User: The target is a SnoaL-like domain-containing protein from Dietzia. The site mixes acidic side chains, hydrophobic groups and loop backbone, so a binder has to cover nonpolar surface while compensating any polar groups it takes out of water. The binder is a 114-residue nanobody.

Target sequence: MKFEMPGNCGNSPRMQTVAEFARAWGEADSEFFGEWFSGEPEWAVLPGEASTSDVMNNLRGDIEELQILDVVTHGKFGSVDGTARTKSGDRLHFAHFLVFTSAAKSGKIASIRSYLVGA

Starting nanobody: QVQLVESGGGLVQVGGSLRLSCVVSGSVSSLGLVGWYRQAPGKRREMVADIFFKDLTNYAGSVKGRFTISRDNAKKTSYLQMNNVKPEDTGVYYCRLHYGDDYWGQGTQVTVSS

Predicted starting complex, target first:
């Protein structure tokens, strides 16, 4: 997978973790999730009613390019948005909203809302 | 103390099927990331499959479509269903649990014969 981000998106430890979440999501990097999940976090995919597991299993391995646009963090919250291109050439826009267990940089990911919009 | 015990290995004919089990014992609240790895003689240990967040799964390209990983959290058990096995599937299969630290089983031998 080709991965790009602006140089200012990783300026703090929390921003680096949030950017790495997007990369790990795009690459299906289970090691990142094993390290950073707080047990079994809540993870919702929006819009739609399909289960998160079904959506993510169908999407995983299909992303060929991923570009981060922005990363924002505050306390135990983080958000990352960008675009991805699938192997079939379809583009999607994503935003992930993350809540960590604490404001400390050692905090784990407790919940995720992933917004996936086709183009 | 966390312990992983693999079982279900053995001799299997090419094209046959085998099911491996990994039972986790000890003080863990969830299975987190569970994986199966294999090592053939003279080769590096390689990932075969893993499962995380309920039922999100990854497979090595060489086993995709033939092997299926699953788990039963109530029994603290992971399974690797091996179908249509090939000679290159021969090796020692290890269960891995990643939950803060890495935990490994002692391995179970799978031998694919013609």
């Amino acid at each position: 997978m080709k991965f790009e981000m602006p140089g200012n998106c990783g300026n703090s430890p929390r921003m680096q973790t949030v950017a790495e979440f997007a990369r790990a999501w795009g690459e299906a990097d289970s090691e990142f999730f094993g390290e950073w999940f707080s047990g079994e976090p809540e993870w919702a995919v929006l819009p739609g009613e399909a289960s998160t597991s079904d959506v993510m299993n169908n999407l995983r391995g299909d992303i060929e390019e991923l570009q981060i646009l922005d990363v924002v963090t505050h306390g135990k919250f983080g958000s990352v948005d960008g675009t991805a291109r699938t192997k079939s050439g379809d583009r999607l826009h994503f935003a992930h909203f993350l809540v960590f267990t604490s404001a400390a940089k050692s905090g784990k990911i407790a919940s995720i809302r992933s917004y996936l919009v086709g183009a | 103390q966390v312990q992983l015990v693999e079982s279900g290995g053995g001799l299997v004919q090419v094209g046959g099927s085998l099911r491996l089990s990994c039972v986790v014992s000890g003080s863990v609240s969830s299975l987190g990331l569970v994986g199966w790895y294999r090592q053939a003689p003279g080769k590096r240990r390689e990932m075969v499959a893993d499962i995380f967040f309920k039922d999100l799964t990854n497979y090595a390209g060489s086993v995709k479509g033939r092997f299926t990983i699953s788990r039963d959290n109530a029994k603290k058990t992971s399974y690797l269903q091996m179908n249509n096995v090939k000679p290159e599937d021969t090796g020692v299969y290890y269960c891995r649990l990643h939950y803060g630290d890495d935990y490994w089983g002692q391995g179970t031998q799978v031998t694919v014969s013609s």

How does the starting design meet this surface?

Expert: All structures and outcomes here come from prediction, with no binding measurements behind them. Numbering runs sequentially along each chain, without an antibody scheme.

CDR2 supplies most of the contacts. Binder F52 rests on target S30 and F33, binder F53 on target F37, P41, W43 and T52, and binder L56 on target W43, S53 and M56. Hydrogen bonds join binder D50 to target S30, the backbone of binder D55 and T57 to target N57, and binder N58 to target R60 and the A28 backbone. Elsewhere, binder L33 touches target S30 and binder H98 touches target G34, while binder R71 and R96 form salt bridges with target E40 and E31, respectively.

User: Does S30F+H98L weaken or strengthen the binder's grip?

Expert: It greatly weakens the predicted grip. In the starting design, binder S30 grazes target G39 and E40, and binder H98 lies against target G34. The mutant cannot be placed reliably on the target, so its contacts offer no explanation and neither substitution can be blamed alone. The starting design stays.

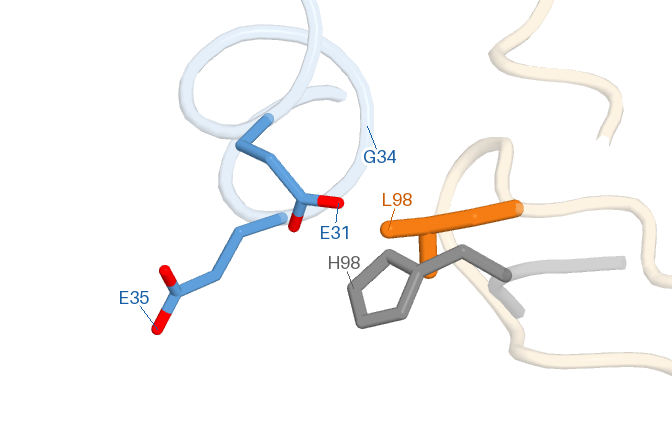
Close-up of H98L, with the old side chain gray, the new one orange and target E31, G34 and E35 blue. Dashes in these pictures mark polar contacts in a single prediction; only those that persist from model to model count as bonds in the text.

User: In which direction does Y99D shift affinity?

Expert: In neither; predicted affinity is about the same. Binder Y99, in CDR3, has no steady contact, and the aspartate only brushes target G34. Binder G100 gains a backbone-to-backbone hydrogen bond with that glycine, but no net benefit follows and the substitution is not kept.

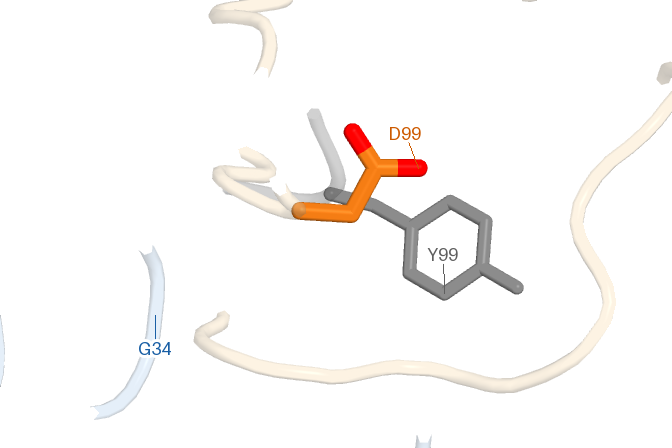
Close-up of Y99D beside target G34.

User: What does L56M do to the strength of the complex?

Expert: Nothing notable, as modelled. The methionine keeps leucine's contacts with target W43 and M56, and trades target S53 for N57 and R60. One flexible nonpolar side chain seems to stand in for the other. The starting design remains the best so far.

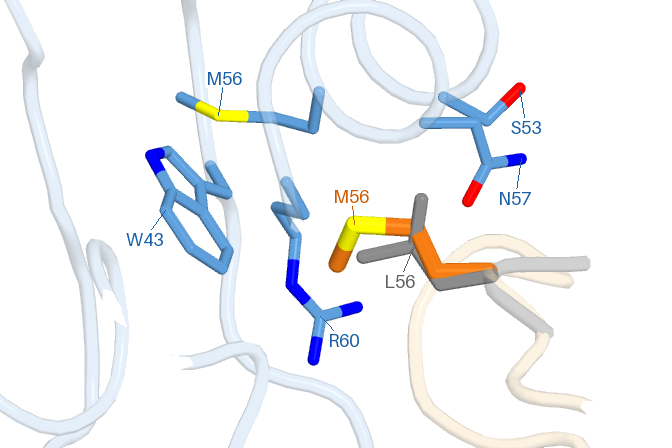
Close-up of L56M with target W43, S53, M56, N57 and R60.

User: What's the binding outcome of K54L+L56W+H98L+Y99N?

Expert: A large predicted improvement, making this the best design so far. In CDR2, K54 only skims target E40 and S53, whereas L54 packs against target W43, S53 and M56 and hydrogen-bonds to S53 through its backbone. Binder W56 spreads across target A28, F33, M56 and R60 and hydrogen-bonds to target N57. In CDR3, L98 reaches target E31 and E35 as well as G34, while N99 lightly touches target G34, F37 and G39.

Hydrogen bonds appear from binder S30 and G100 to the backbone of target E40 and G34, respectively. Those from binder D50 and D55 disappear, as does binder F53's contact with target W43. Better burial of nonpolar surface plausibly outweighs the losses, though no single substitution can take the credit.

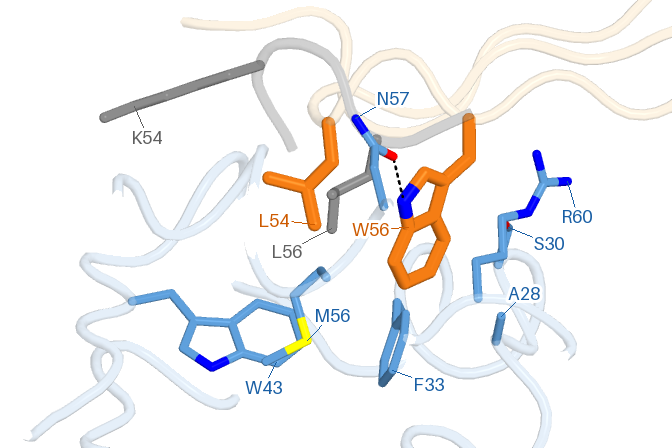
Close-up of L56W and K54L with target A28, F33, W43, M56, N57 and R60.

User: Does adding S30Y loosen or tighten the grip?

Expert: It is predicted to tighten it. Binder S30, in CDR1, touches target E40 and hydrogen-bonds to its backbone. Tyrosine lies along the target loop from F37 through E40 and bonds to the F37 backbone instead. The salt bridge from binder R71 to target E40 is lost, but a broad ring covering the loop probably compensates. Y30 is carried forward.

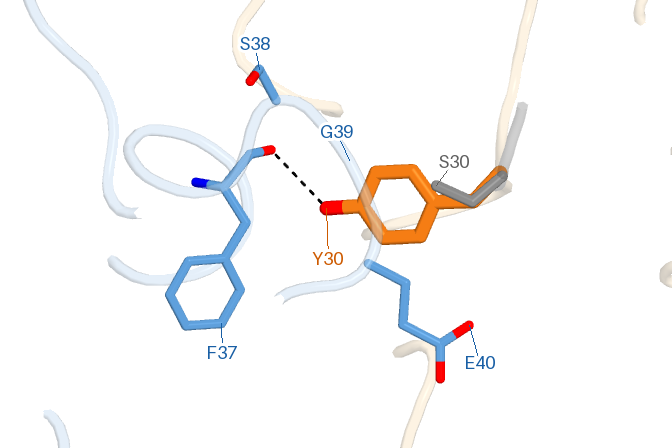
Close-up of S30Y with target F37, S38, G39 and E40.

User: Which way does Y30I+N99Q move affinity?

Expert: Downward; predicted affinity drops sharply. Binder I30 has no steady contact with the loop that tyrosine covers. Binder Q99 hydrogen-bonds to the target F37 backbone and touches G39, but binder G100 loses its own backbone bond to F37. At target E40, binder L31 comes into contact as F53 leaves. Uncovering the loop may be the main cost, although the substitutions are not separated. Neither is kept.

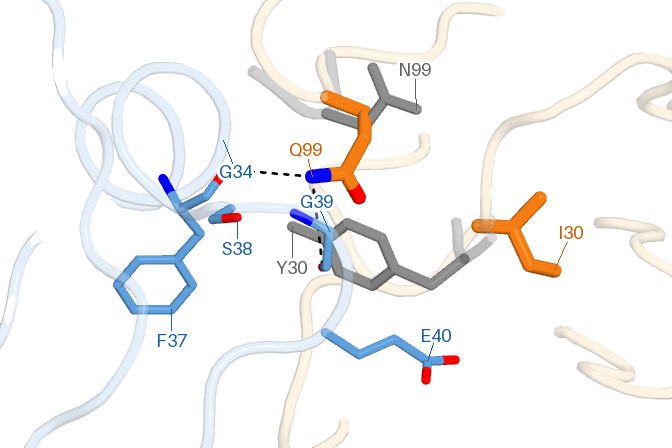
Close-up of Y30I+N99Q with target G34, F37, S38, G39 and E40.

User: How does Y30F+G32V affect the strength of the complex?

Expert: It strengthens the modelled complex. Without the hydroxyl, binder F30 loses the hydrogen bond to target F37 and covers just G39 and E40. Binder V32 packs against target F37 and G39, where glycine makes no steady contact. Binder N99 now hydrogen-bonds to the target S38 backbone, and the binder G100 backbone to target K108, while binder L33 and F53 lose touch with target E31 and E40, respectively. The two CDR1 side chains appear to share the job of covering the loop.

This becomes the best design so far. It contains both F30 and L98, the pair that fares so poorly in the starting design, so their effect evidently depends on the surrounding residues.

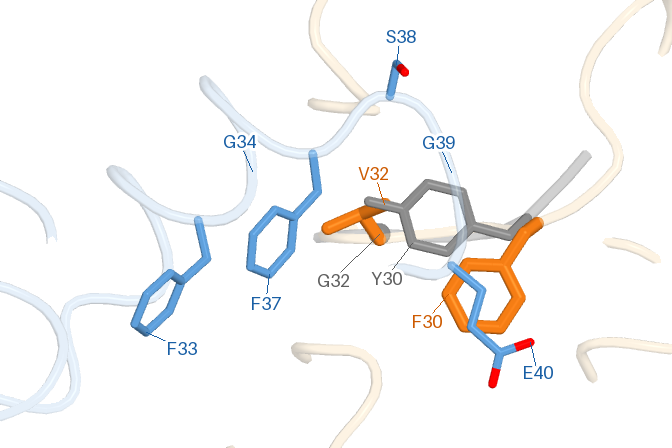
Close-up of Y30F+G32V with target F33, G34 and F37 through E40.

User: What's the outcome for binding with L98Y?

Expert: A large predicted reduction. Binder L98 fits against target E31, G34 and E35, and with tyrosine no dependable pose emerges. A glycine leaves a shallow hollow on a helix, and this one may accommodate leucine but not a long, rigid ring. L98 stays.

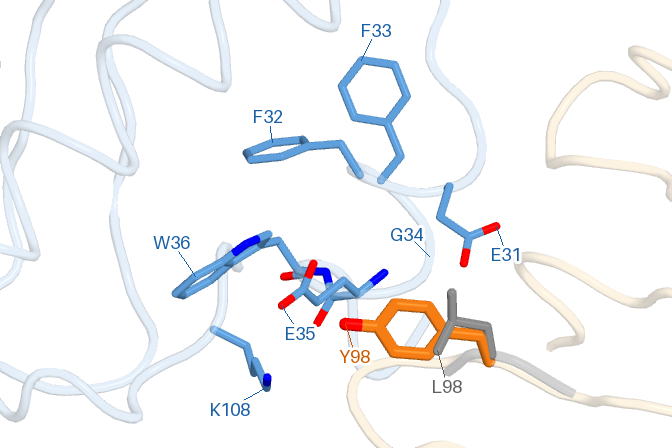
Close-up of L98Y laid onto the earlier design's pose, with target E31 through W36 and K108.

User: Is the grip weaker or stronger with N99Y+G100R?

Expert: Far weaker, by prediction, so both are dropped. In the best design so far, binder N99 bonds to the target S38 backbone, and the binder G100 backbone bonds to target G34, F37 and K108. The mutant's placement is uncertain. Glycine allows close approach and unusual backbone angles, which arginine may prevent, though the tyrosine could also contribute.

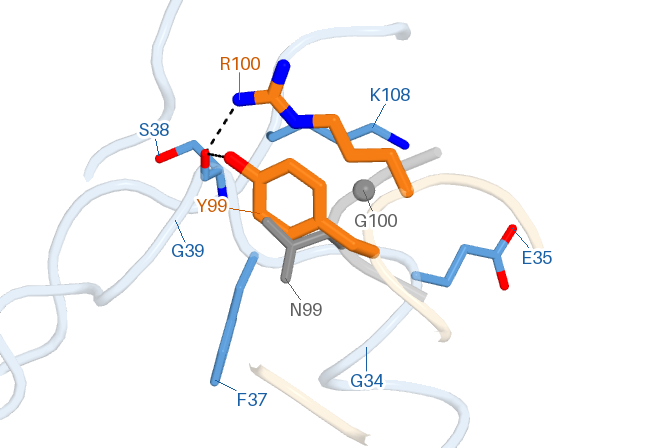
Close-up of N99Y+G100R with target G34, E35, F37, S38, G39 and K108.

User: Predict the direction of the affinity shift for F30R+R96H.

Expert: Steeply downward, in the prediction. The substitutions remove the binder ring lying on target G39 and E40, along with the arginine paired with target E31. No reliable pose remains. Histidine is shorter than arginine and mostly neutral, so it probably cannot maintain that salt bridge, but either substitution could be responsible. Neither is kept.

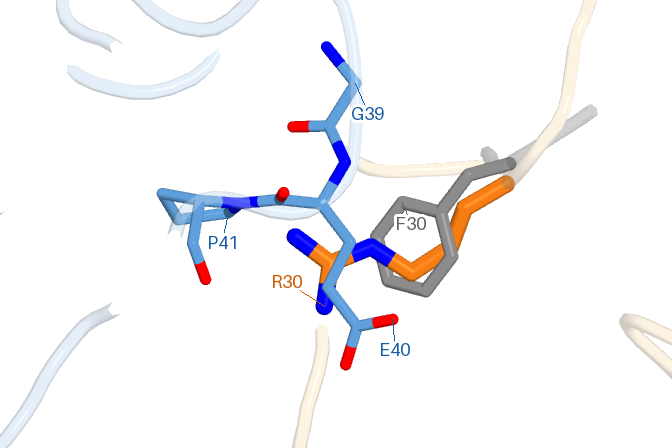
Close-up of F30R laid onto the earlier design's pose, with target G39, E40 and P41.

User: What does L54E do to the complex?

Expert: It greatly weakens the computed complex. Leucine's packing against target S53 and M56 gives way to a hydrogen bond with S53. Neighbors shift too: binder F52 leaves target S30 and replaces binder F53 on target F37, and binder W56 loses its bond to target N57. Binder D50 regains its bond to target S30 and binder L33 touches target G34, without rescuing the result. Stripping water from a carboxylate beside nonpolar surface is a likely cost. L54 stays.

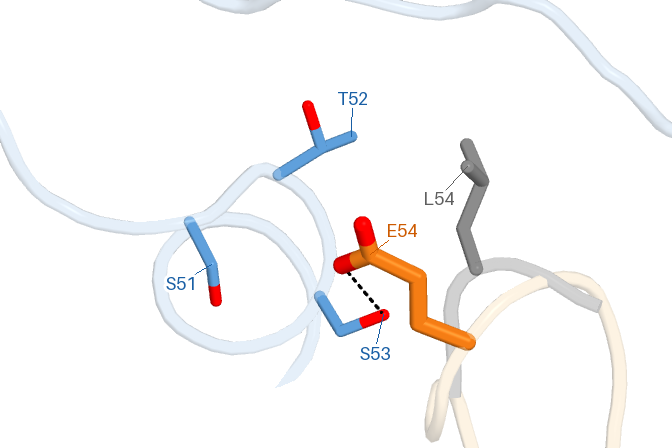
Close-up of L54E, with the old binder laid onto the new pose beside target S51, T52 and S53.

User: What's the binding outcome of L33R+W56L+L98F+N99L?

Expert: A large reduction is predicted, and the mutant is set aside. It alters binder L33 on target S30, binder W56 across the patch around target F33 and M56, binder L98 on the target helix, and binder N99's bond to target S38. With every CDR changed and no trustworthy pose, the damage cannot be apportioned.

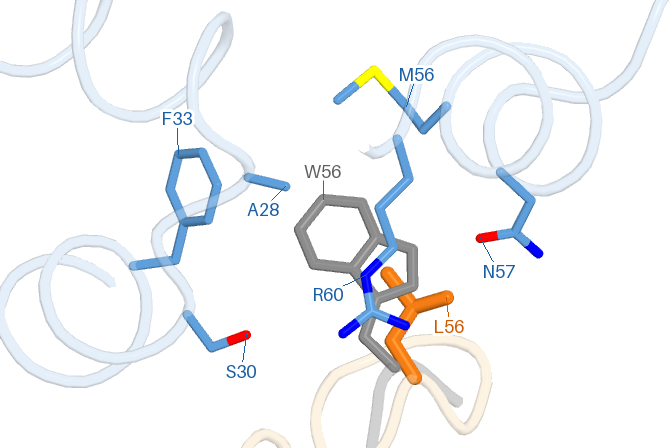
Close-up of W56L laid onto the earlier design's pose, with target A28, S30, F33, M56, N57 and R60.

User: Does F30Y+V32I+N99G+G100A weaken or strengthen the grip?

Expert: It severely weakens the predicted grip. Binder F30 and V32 cover the target loop around G39, while binder N99 and G100 hydrogen-bond to nearby target backbone. The mutant has no well-defined binding position. Tyrosine at binder position 30 works in an earlier design, so crowding by isoleucine or a reshaped CDR3 seems more likely, though neither is isolated. None is carried forward.

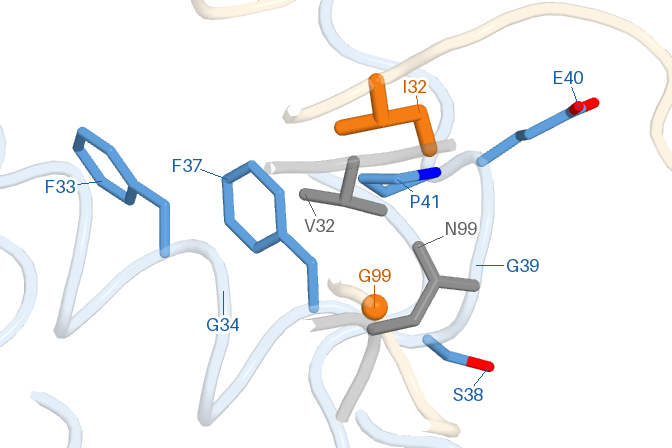
Close-up of V32I and N99G with target F33, G34 and F37 through P41.

User: In which direction does F30S+L54D shift affinity?

Expert: Downward; affinity is expected to drop. Binder S30 replaces ring packing with a hydrogen bond to the target E40 backbone, and binder F53 also touches E40. Binder D54 trades packing on target S53 and M56 for a salt bridge with target R60, while binder W56 loses its hold on target A28, F33 and M56. The new polar contacts apparently fail to repay the lost packing, and F30 and L54 stay.

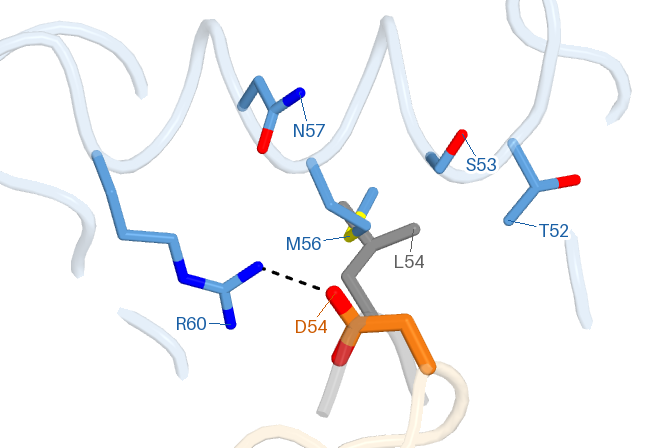
Close-up of L54D with target T52, S53, M56, N57 and R60.

User: What does T57S do to the strength of the complex?

Expert: Nothing notable is predicted. Either residue at this CDR2 position hydrogen-bonds to target R60 through its backbone, which probably explains why threonine's methyl group matters little. T57 is retained.

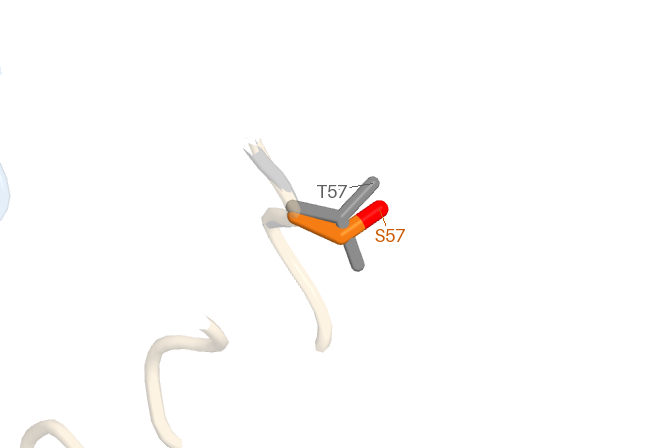
Close-up of T57S, with no target residue near enough to be drawn.

User: How does binding fare with F30S+L54K+W56L+N99Y?

Expert: It falls greatly in the prediction. These four binder positions revert to their starting residues, removing the ring on target G39 and E40, the leucine and tryptophan around target M56, and the asparagine bonded to target S38. No convincing pose results. This suggests that they matter as a group without ranking them, and the reversions are discarded.

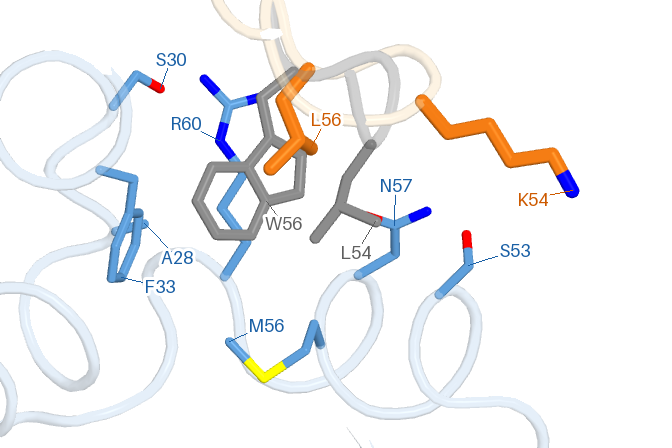
Close-up of W56L and L54K laid onto the earlier design's pose, with target A28, F33, S53, M56, N57 and R60.

User: Does L33D loosen or tighten the grip?

Expert: It loosens the modelled grip drastically. Binder L33, in CDR1, rests on target S30, and the aspartate mutant cannot be positioned with confidence. A partly buried negative charge close to target E31 is a plausible cause. L33 stays.

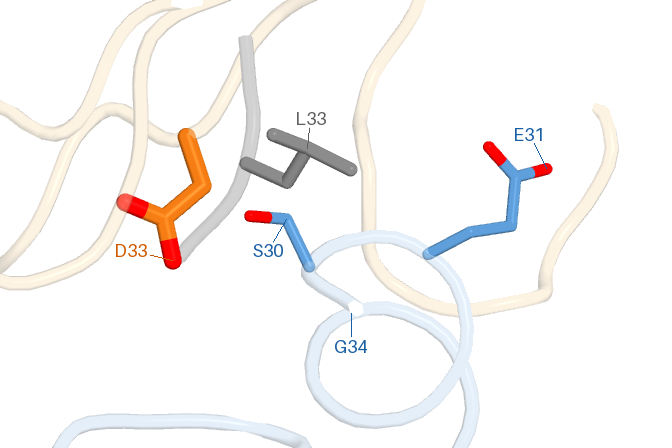
Close-up of L33D laid onto the earlier design's pose, with target S30, E31 and G34.

User: What's the binding outcome of N99L?

Expert: A predicted reduction. Leucine touches target S38 but cannot make asparagine's side-chain hydrogen bond to its backbone. Binder V32 loses contact with target G39 and binder G100 loses its bond to target K108, although binder L33 gains contact with target E31. The amide probably helps align CDR3 with the loop, and N99 is retained.

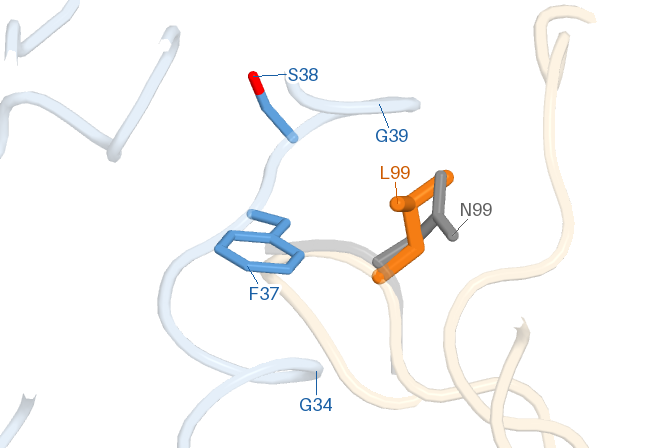
Close-up of N99L with target G34, F37, S38 and G39.

User: Which design is best overall?

Expert: The one carrying S30F+G32V+K54L+L56W+H98L+Y99N. It is predicted to bind far better than the starting design, and its interface is modelled with confidence.

Final sequence: QVQLVESGGGLVQVGGSLRLSCVVSGSVSFLVLVGWYRQAPGKRREMVADIFFLDWTNYAGSVKGRFTISRDNAKKTSYLQMNNVKPEDTGVYYCRLLNGDDYWGQGTQVTVSS

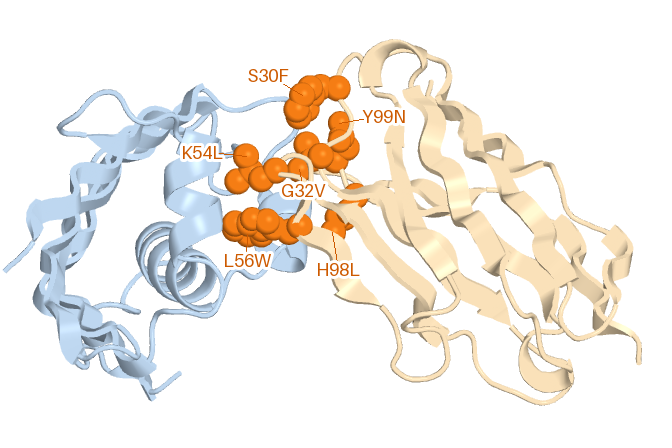
The whole final complex, with the target pale blue, the binder pale orange and the side chains that differ from the start as orange spheres.

User: What does this target want from a binder?

Expert: The predictions favor nonpolar coverage supported by well-placed polar bonds. In CDR2, that means leucine at 54 and tryptophan at 56 around target M56, with binder F52 and F53 on target F33 and F37. In CDR1, they favor an aromatic ring at 30 together with valine at 32 over the target's F37 to E40 loop, and leucine at 33 against target S30. In CDR3, they favor leucine at 98 over target G34, then asparagine at 99 and glycine at 100 to bond with target backbone. The best design also keeps binder R96 paired with target E31, and binder T57 and N58 bonded to target R60, with serine tolerated at 57.

The predictions argue against acidic residues at binder positions 33 and 54, tyrosine at 98 and leucine at 99. A new hydrogen bond or salt bridge is a poor trade here when it costs established packing. Several preferences rest on combined substitutions, so each needs judging alongside its neighbors.